The binder, an antibody Fv, covers a surface formed by two helices, part of a strand and the C-terminal tail of a DUF2007 domain-containing protein from an unclassified Thermotoga. The sequence shown may be just one domain of that protein.

Target: MGWKVLIETDKVKAAFIESMLRNEGIPFVEKSTNMTPVIFGSGGSVKILVPEDKLEEAKKILEEGIKDD

Starting design: VH: QVQLQQPGAELVKPGASVKLSCKASGYTFTNYVINWVKQRPGQGLEWIGNVLPIFGLTNYNEKFKNKATLTVDTSSSTAYMQLSSLTSDDSAFYYCVRSGKSGQWYWGQGTLVTVSA VL: EIVMTQAAPSVPVTPGESVSISCRSSKSLVSFNGVQRLNWFLQRPGQSPQLLIYRVSNRASGVPDRFSGSGSETAFTLRTSRVEAEDVGVYYCMQTAQLEHTFGSGTKLELK

Predicted starting complex, target first:
């Protein structure tokens, strides 16, 4: 079973996304890029990977998890 | 009030590219999905794709993935769609449309793209 | 992808008549969270489309209560009682259950 990158983002947003995936029971793996660029404008970035057969569901969760008016 | 401002028309030549703009106001731009929809005159609606600005996440109708490129500029609250390698089949109205978690949909007025030699 | 079928390309009506417009999906529209994401839009002549109904049966703000939506899984209906002249236009269903959204082909409501 293959794993696909769902998103690459900062650690704060990643934690929020991982909470949403956990609540929906979608497995995920976080990979640090460890290639932190300049000191300003970076807190490090991470990739969130999900199983290939869960990728569309995971993307829909992200779309539906954004705030309402 | 939610508003999506689009230019009224674009006249372009075959083989060229055009970049259509959609300036959003009246809401927090990064919190909502922007969709793009094609409508040839007198014909039905085709969903092209969307973008979720806060993450830069895009999804495309497979038919349009080699035709359209969706981007955003969060600093100006503007979404863009670039159409490449234009042919007469690309002559149509193109709408930007905001959607979100609540299921509400707000349409721009559309841009009429005319591809003419 | 999910194909949305509106079998009737047009429906001629007399003002005051009740009318139903059908939409079928090639797959179930039940999302991972149990919600069915089927919308109805009306496009009046010369205008952008406007939302009428979302999530099968919820009327959008400002939409008259003569419009109602119903259906489940793969079969959906928009109903309007007492058709008025302002109801003339093309009605589209649309699914957003998948990331690749799709519209129905449209049903034109026209006065006889």
């Amino acid at each position: 079973m293959g794993w696909k990158v769902l998103i690459e983002t900062d650690k704060v947003k990643a934690a929020f996304i991982e909470s949403m995936l956990r609540n929906e029971g979608i497995p995920f793996v976080e990979k640090s890029t460890n290639m932190t660029p300049v000191i300003f404008g970076s807190g490090g970035s991470v990739k969130i990977l999900v199983p290939e057969d869960k990728l569309e569901e995971a993307k829909k969760i992200l779309e539906e998890g954004i705030k309402d008016d | 009030q939610v508003q999506l401002q689009q230019p009224g028309a674009e006249l372009v030549k075959p083989g060229a590219s055009v970049k259509l703009s959609c300036k959003a106001s009246g809401y927090t731009f990064t919190n909502y999905v922007i969709n793009w929809v094609k409508q040839r005159p007198g014909q039905g609606l085709e969903w092209i794709g969307n973008v979720l600005p806060i993450f830069g996440l895009t999804n495309y109708n497979e038919k349009f993935k080699n035709k359209a490129t969706l981007t955003v500029d969060t600093s100006s609250s503007t979404a863009y769609m670039q159409l490449s390698s234009l042919t007469s089949d690309d002559s149509a109205f193109y709408y930007c449309v905001r959607s979100g978690k609540s299921g509400q949909w707000y349409w721009g007025q559309g841009t009429l793209v005319t591809v003419s030699a | 992808e999910i194909v949305m079928t509106q079998a009737a390309p047009s429906v001629p009506v007399t003002p005051g008549e009740s009318v139903s417009i059908s939409c079928r999906s090639s797959k179930s529209l039940v999302s991972f969270n149990g919600v069915q994401r089927l919308n109805w839009f009306l496009q009046r002549p010369g205008q952008s489309p406007q939302l009428l109904i979302y999530r099968v049966s919820n009327r959008a703000s400002g939409v008259p209560d003569r419009f109602s939506g119903s259906g489940s899984e793969t079969a959906f209906t928009l109903r309007t009682s007492r058709v008025e002249a302002e109801d003339v236009g093309v009605y589209y269903c649309m699914q957003t259950a998948q990331l690749e959204h799709t519209f129905g082909s449209g049903t034109k409501l026209e006065l006889k």

Numbering runs sequentially along each chain. Binder residues carry a VH or VL label, and unlabelled residues in the text belong to the target. Every structure here is computed, as is every verdict on whether a mutation helps binding, hurts it or leaves it alone.

## Design 1: VH 52

VH L52Y comes out behind the starting design in the prediction. The CDR-H2 leucine rests against the target's hydrophobic L62 and I66, and tyrosine may be too bulky for that space. The mutant cannot be placed reliably on the target, so its contacts are unknown.

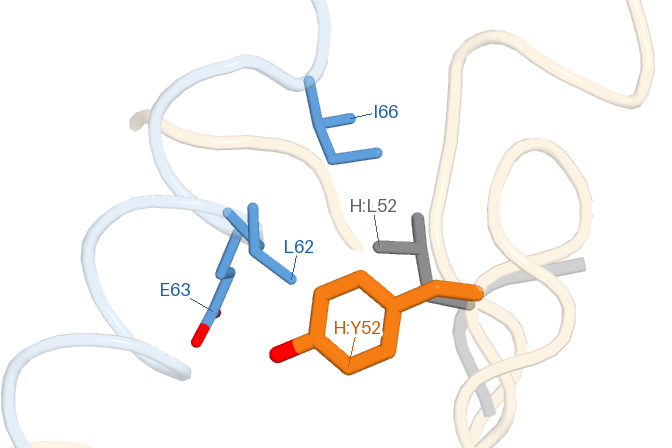
VH L52Y near target L62, E63 and I66, with the old side chain gray, the new one orange and target residues blue. These views use one predicted model apiece and draw its polar contacts as dashes; the description keeps to bonds found in a majority of the models.

## Design 2: VH 101

With VH K101N, predicted binding is reduced. The CDR-H3 lysine lies along E64 and hydrogen-bonds to D68 through its backbone. The mutant's binding geometry is uncertain, but asparagine gives up both length and a positive charge that plausibly suit this acidic stretch.

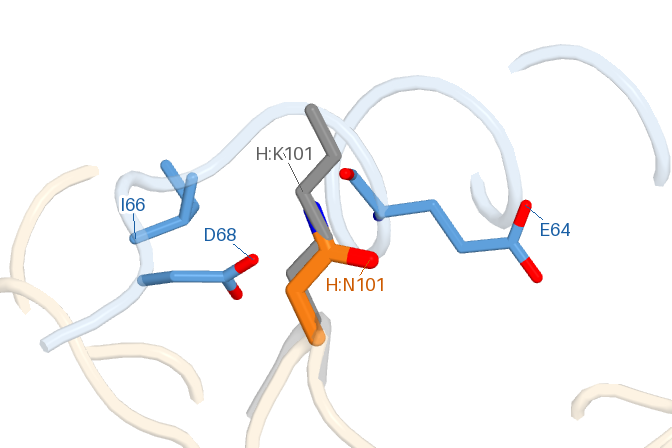
VH K101N, laid onto the earlier design's pose, with target E64, I66 and D68.

## Design 3: VH 31 and 52

VH N31G + VH L52Y falls behind the starting design in the prediction. VH N31, in CDR-H1, only grazes I66 and K67, while the leucine sits against L62 and I66. No dependable model of the complex emerges. The tyrosine is already unfavorable alone, so little can be said about the glycine.

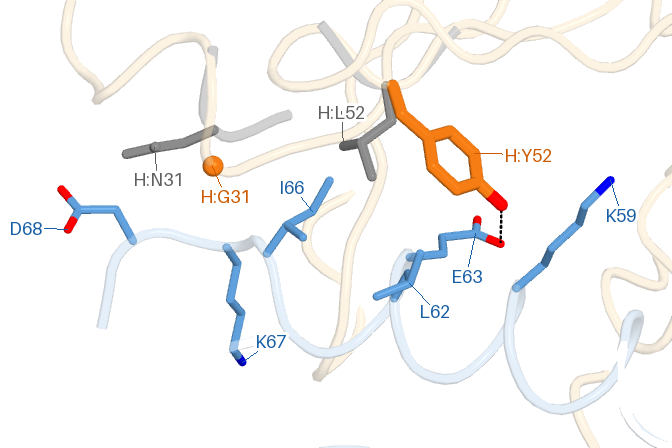
VH N31G + VH L52Y with target K59, L62, E63, I66, K67 and D68.

## Design 4: VL 98

VL Q98G improves predicted binding and becomes the best design so far. Glutamine and glycine alike make only glancing contact with K60 from CDR-L3. Elsewhere, VL R37 is no longer close to the like-charged K60, while VH V33 and VH N50 lose their contacts with E63. Relief of repulsion or a more flexible loop might help, but the contacts do not clearly explain the gain.

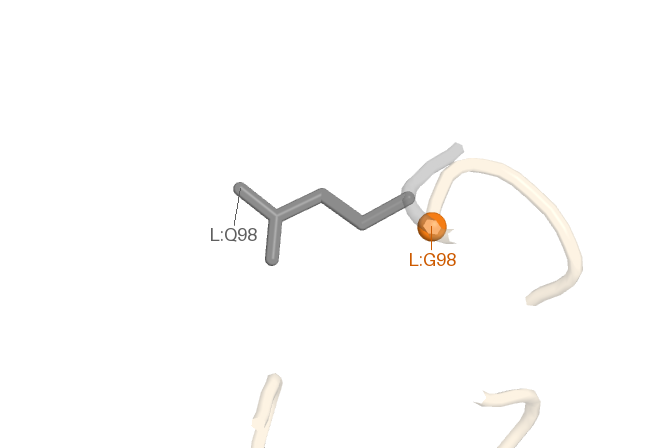
VL Q98G, with no target residue close enough to be drawn.

## Design 5: VH 100

Adding VH G100A leaves predicted binding essentially unchanged. The CDR-H3 glycine brushes D68, and alanine just as lightly brushes K67 and D69. VH N31 and VH Y32 gain contacts with K67, while VH I54 loses K13 and I66. A methyl group seems to fit here while offering the charged tail little. It is not kept.

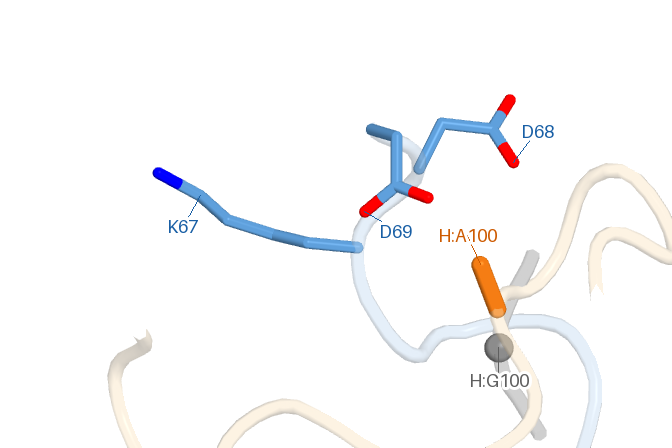
VH G100A beside target K67, D68 and D69.

## Design 6: VH 59

VH N59W finishes about level with the best design so far in the prediction. The CDR-H2 asparagine hardly reaches K59, whereas tryptophan lies against L62 and E63. VH L52 loses contact with those same residues, so the ring may simply replace existing packing. The asparagine stays.

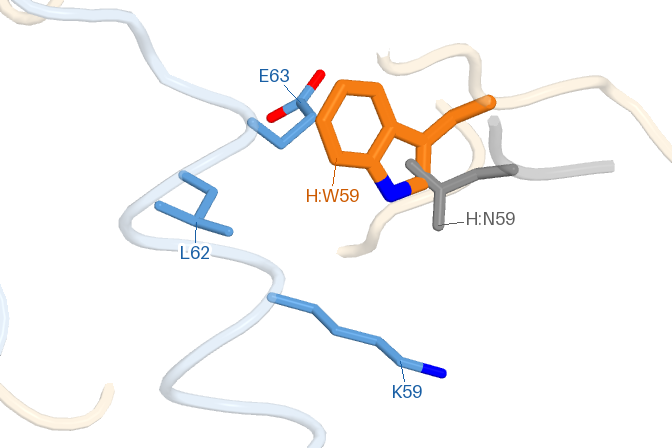
VH N59W with target K59, L62 and E63.

## Design 7: VH 32

Predicted binding drops with VH Y32I. The CDR-H1 tyrosine lies against D68 and D69 and hydrogen-bonds to the D69 backbone. The mutant has no trustworthy placement, but a branched aliphatic side chain, lacking both ring and hydroxyl, is probably a poor partner for this polar tail.

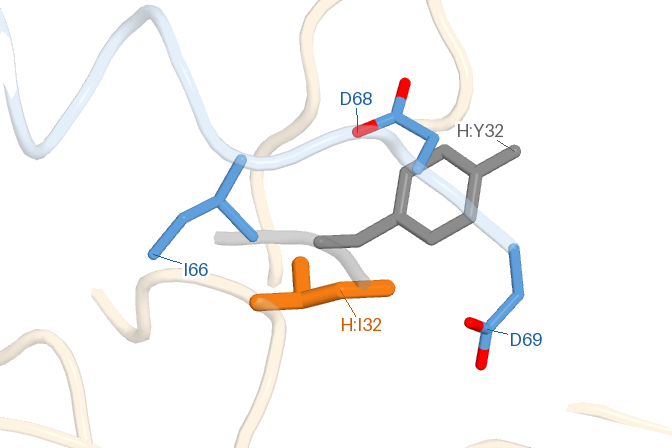
VH Y32I with target I66, D68 and D69.

## Design 8: VH 100 and VL 32

VH G100D + VL F32Y makes no appreciable difference to predicted binding, and the pair is not adopted. Where glycine grazed D68, aspartate finds no stable partner, and VH K101 and VH S102 lose their backbone hydrogen bonds to D68, perhaps through repulsion between the acids. In CDR-L1, tyrosine keeps the phenylalanine's contacts with E24, K60, I61 and E64, but not E57. This design alone cannot separate the two effects.

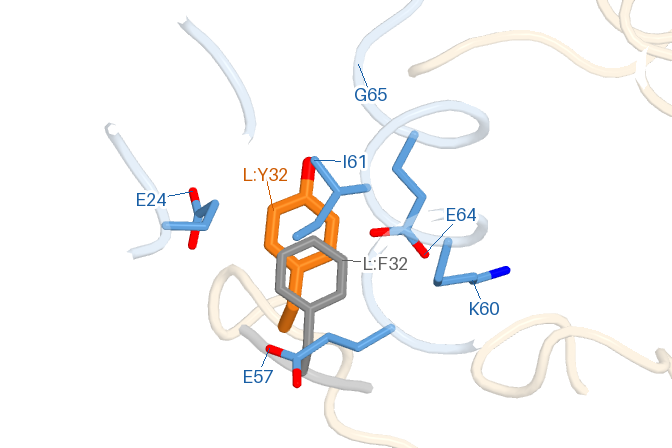
VL F32Y with target E24, E57, K60, I61, E64 and G65.

## Design 9: VH 59 and VL 96

VH N59Y + VL T96V comes out behind in the prediction. VH N59 has only a marginal contact with K59, and VL T96, in CDR-L3, hydrogen-bonds to K60 through its backbone. Valine could in principle keep that bond, and VH 59 tolerates tryptophan. With no reliable model of the complex, the loss is unexplained and cannot be assigned to either mutation.

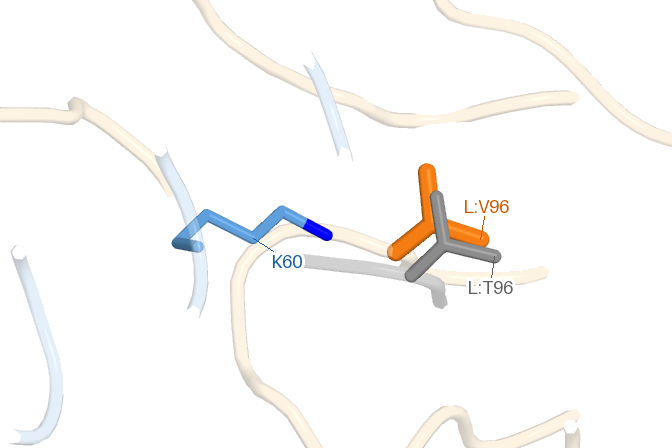
VL T96V beside target K60.

## Design 10: VH 57

VH L57R reduces predicted binding. The CDR-H2 leucine contacts I7 on the target's strand. Where the arginine would sit is unclear, but a long, charged side chain is likely a poor substitute against this nonpolar residue.

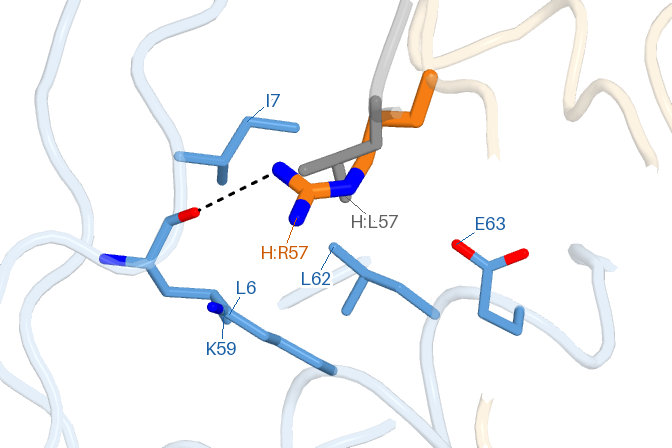
VH L57R with target L6, I7, K59, L62 and E63.

## Design 11: VH 55

In the prediction, VH F55A trails the best design so far. This CDR-H2 ring nestles among I7, F16, I17, M20 and L62, a hydrophobic patch spanning the strand and both helices. The mutant's position is unresolved, though alanine would presumably leave most of that patch unfilled.

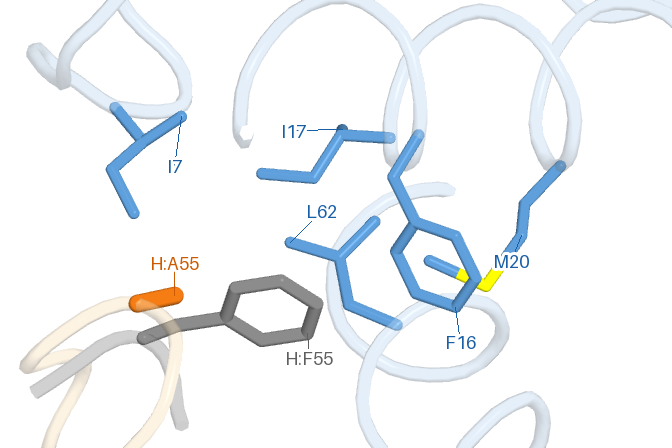
VH F55A with target I7, F16, I17, M20 and L62.

## Design 12: VL 32

VL F32Y on its own comes out ahead in the prediction and joins VL Q98G in the best design so far. Both rings contact E24, E57, K60, I61 and E64, so no new partner accounts for the gain. A hydroxyl may suit these charged surroundings while the ring still covers I61. The result also suggests that VH G100D cancelled this benefit in design 8.

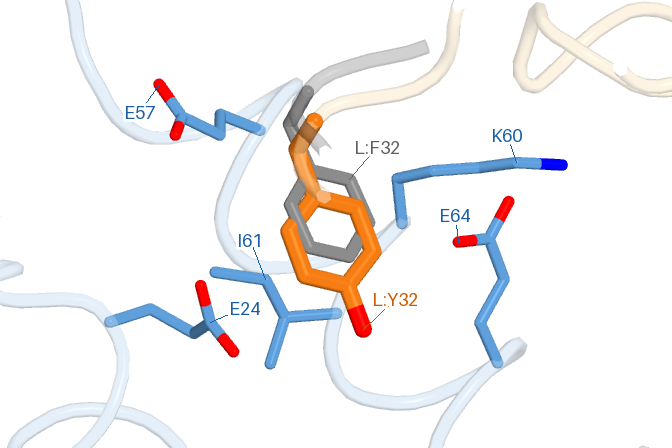
VL F32Y with target E24, E57, K60, I61 and E64.

## Design 13: VH 100

Predicted binding improves with VH G100N, which is carried forward. Glycine only skims D68, but asparagine lies against it and hydrogen-bonds to both D68 and D69. CDR-H1 adjusts too: VH T28 and VH N31 give up hydrogen bonds to D69, and VH Y32 gains one to the D68 backbone. The neutral amide can donate hydrogen bonds to the acidic tail, which may be why it helps where alanine and aspartate apparently do not.

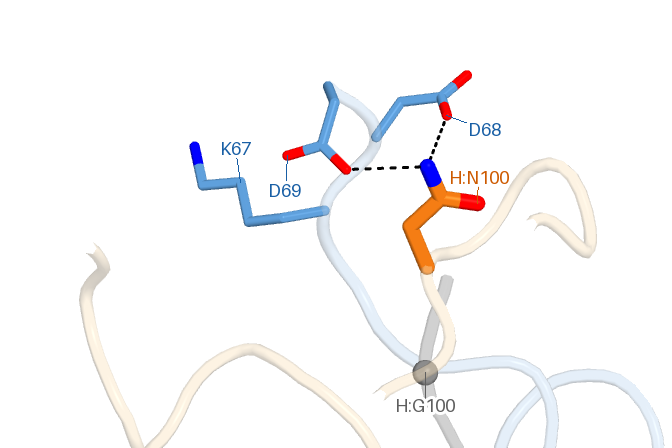
VH G100N with target K67, D68 and D69.

## Design 14: VH 55

VH F55Q comes out far behind in the prediction. In the best design so far, the phenylalanine contacts K13, F16, I17, M20 and I66. Glutamine instead lies by I7, T9 and K13, hydrogen-bonding to T9, and VH N31 loses its packing against I66. As with alanine, the likely cost is uncovered hydrophobic surface, which the new polar contact does not repay.

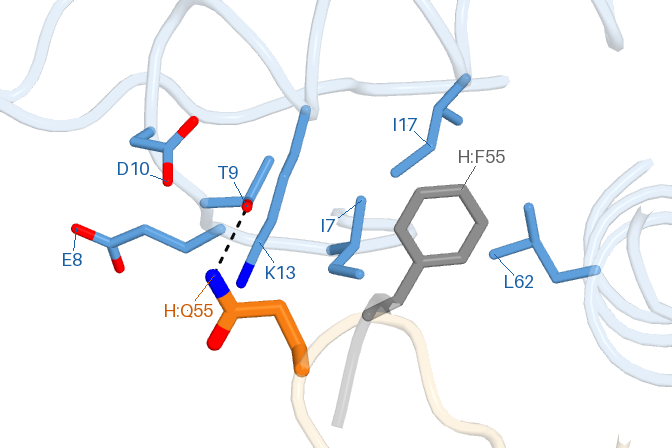
VH F55Q with target I7, E8, T9, D10, K13, I17 and L62.

## Design 15: VH 100

With VH N100Y, predicted binding is sharply reduced. Asparagine's hydrogen bonds to D68 and D69 give way to bonds with the backbone of I66 and D68, and the ring presses against I66, K67 and D68. VH N31 and VH Y32 both lose their packing against K67. Tyrosine touches more of the tail, but its bulk may push the tail out of a better arrangement.

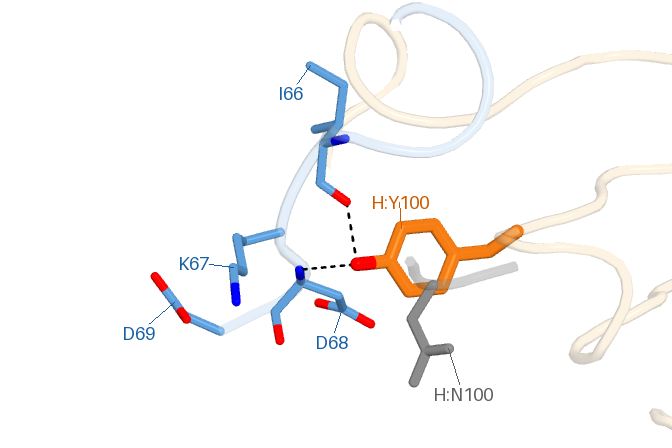
VH N100Y with target I66, K67, D68 and D69.

## Design 16: VH 50

VH N50R lands well behind the best design so far in the prediction. The CDR-H2 asparagine hydrogen-bonds to E63, and arginine forms a salt bridge with it. However, VL H101 loses its own hydrogen bond to E63, and VH K101 loses contact with G65 and I66. The larger side chain probably crowds the site, outweighing the favorable charge pairing.

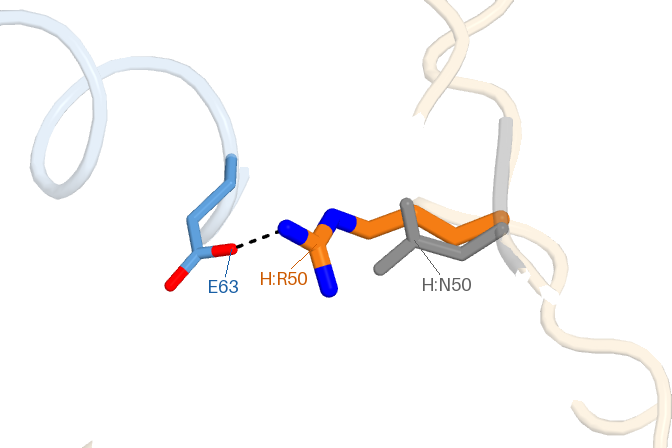
VH N50R beside target E63.

## Design 17: VH 101

Predicted binding holds about steady with VH K101R, and lysine is retained. Lysine lies against G65 and I66, while arginine contacts E64, forms a salt bridge with it and hydrogen-bonds to the backbone of I61 and G65. Both keep a main-chain hydrogen bond with K67. Taken with the loss on asparagine, this suggests that either long, basic side chain will serve.

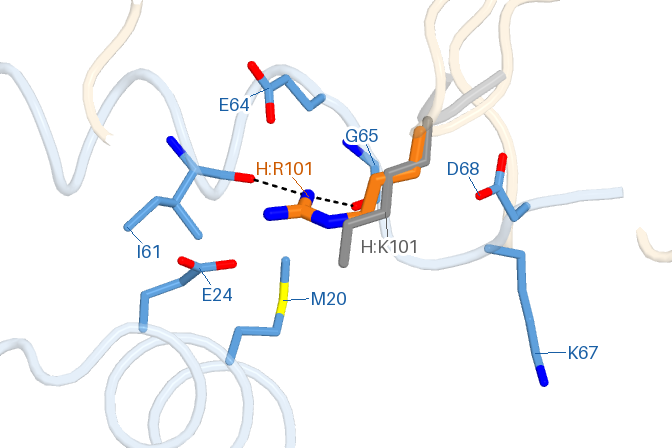
VH K101R with target M20, E24, I61, E64, G65, K67 and D68.

## Design 18: VH 52 and 56

VH L52V + VH G56E comes out ahead in the prediction, and both mutations are kept. The leucine, by now against G65, becomes a valine against E63. Glycine has no lasting target contact, whereas glutamate forms a salt bridge with K13. VH F55 trades K13 for L62, and VH N31 gains main-chain hydrogen bonds with I66 and K67. The charge pair and the smaller side chain could each contribute, but neither is tested alone.

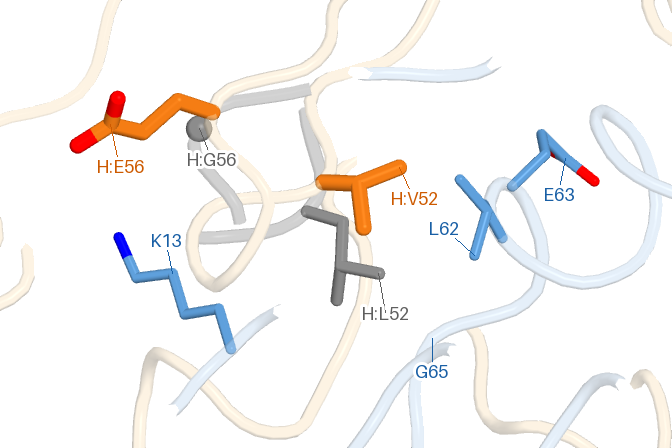
VH L52V + VH G56E with target K13, L62, E63 and G65.

## What the target wants

Design 18 is the best overall, with predicted binding far better than at the start and a confidently modelled interface. It carries VH L52V + VH G56E + VH G100N + VL F32Y + VL Q98G.

Final design: VH: QVQLQQPGAELVKPGASVKLSCKASGYTFTNYVINWVKQRPGQGLEWIGNVVPIFELTNYNEKFKNKATLTVDTSSSTAYMQLSSLTSDDSAFYYCVRSNKSGQWYWGQGTLVTVSA VL: EIVMTQAAPSVPVTPGESVSISCRSSKSLVSYNGVQRLNWFLQRPGQSPQLLIYRVSNRASGVPDRFSGSGSETAFTLRTSRVEAEDVGVYYCMQTAGLEHTFGSGTKLELK

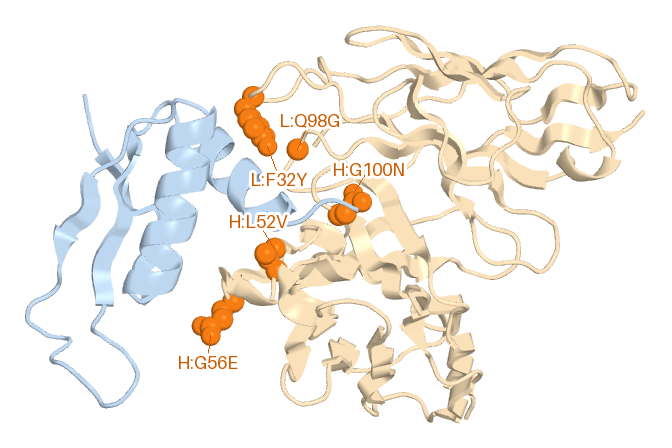
The whole final complex, with the target pale blue, the binder pale orange and side chains that differ from the start as orange spheres.

The predictions favor nonpolar cover for the patch formed by I7, F16, I17, M20, L62 and I66. Phenylalanine at VH 55 is central, flanked by VH I54 and VH L57. At the rim, they favor valine at VH 52 together with glutamate at VH 56, which pairs with K13.

Along the C-terminal helix, they favor tyrosine at VL 32, which covers I61 and hydrogen-bonds to E64 in the final model, and lysine or arginine at VH 101. VH K101 and VL R37 both form salt bridges with E64, while VH N50 and VL H101 hydrogen-bond to E63. Glycine is preferred to glutamine at VL 98, for reasons that remain unclear.

For the tail, the predictions favor hydrogen-bond donors, notably tyrosine at VH 32 and asparagine at VH 100. VH N31 pairs with the tail's backbone, VH S102 bonds to D68, and VH R98 forms a salt bridge with D69.

They disfavor alanine or glutamine at VH 55, arginine at VH 57, isoleucine at VH 32, asparagine at VH 101 and probably an acid at VH 100. Bulky replacements at VH 50, VH 52 and VH 100 also fare poorly: an added salt bridge or a broader contact can leave predicted binding weaker when neighboring residues lose their hold.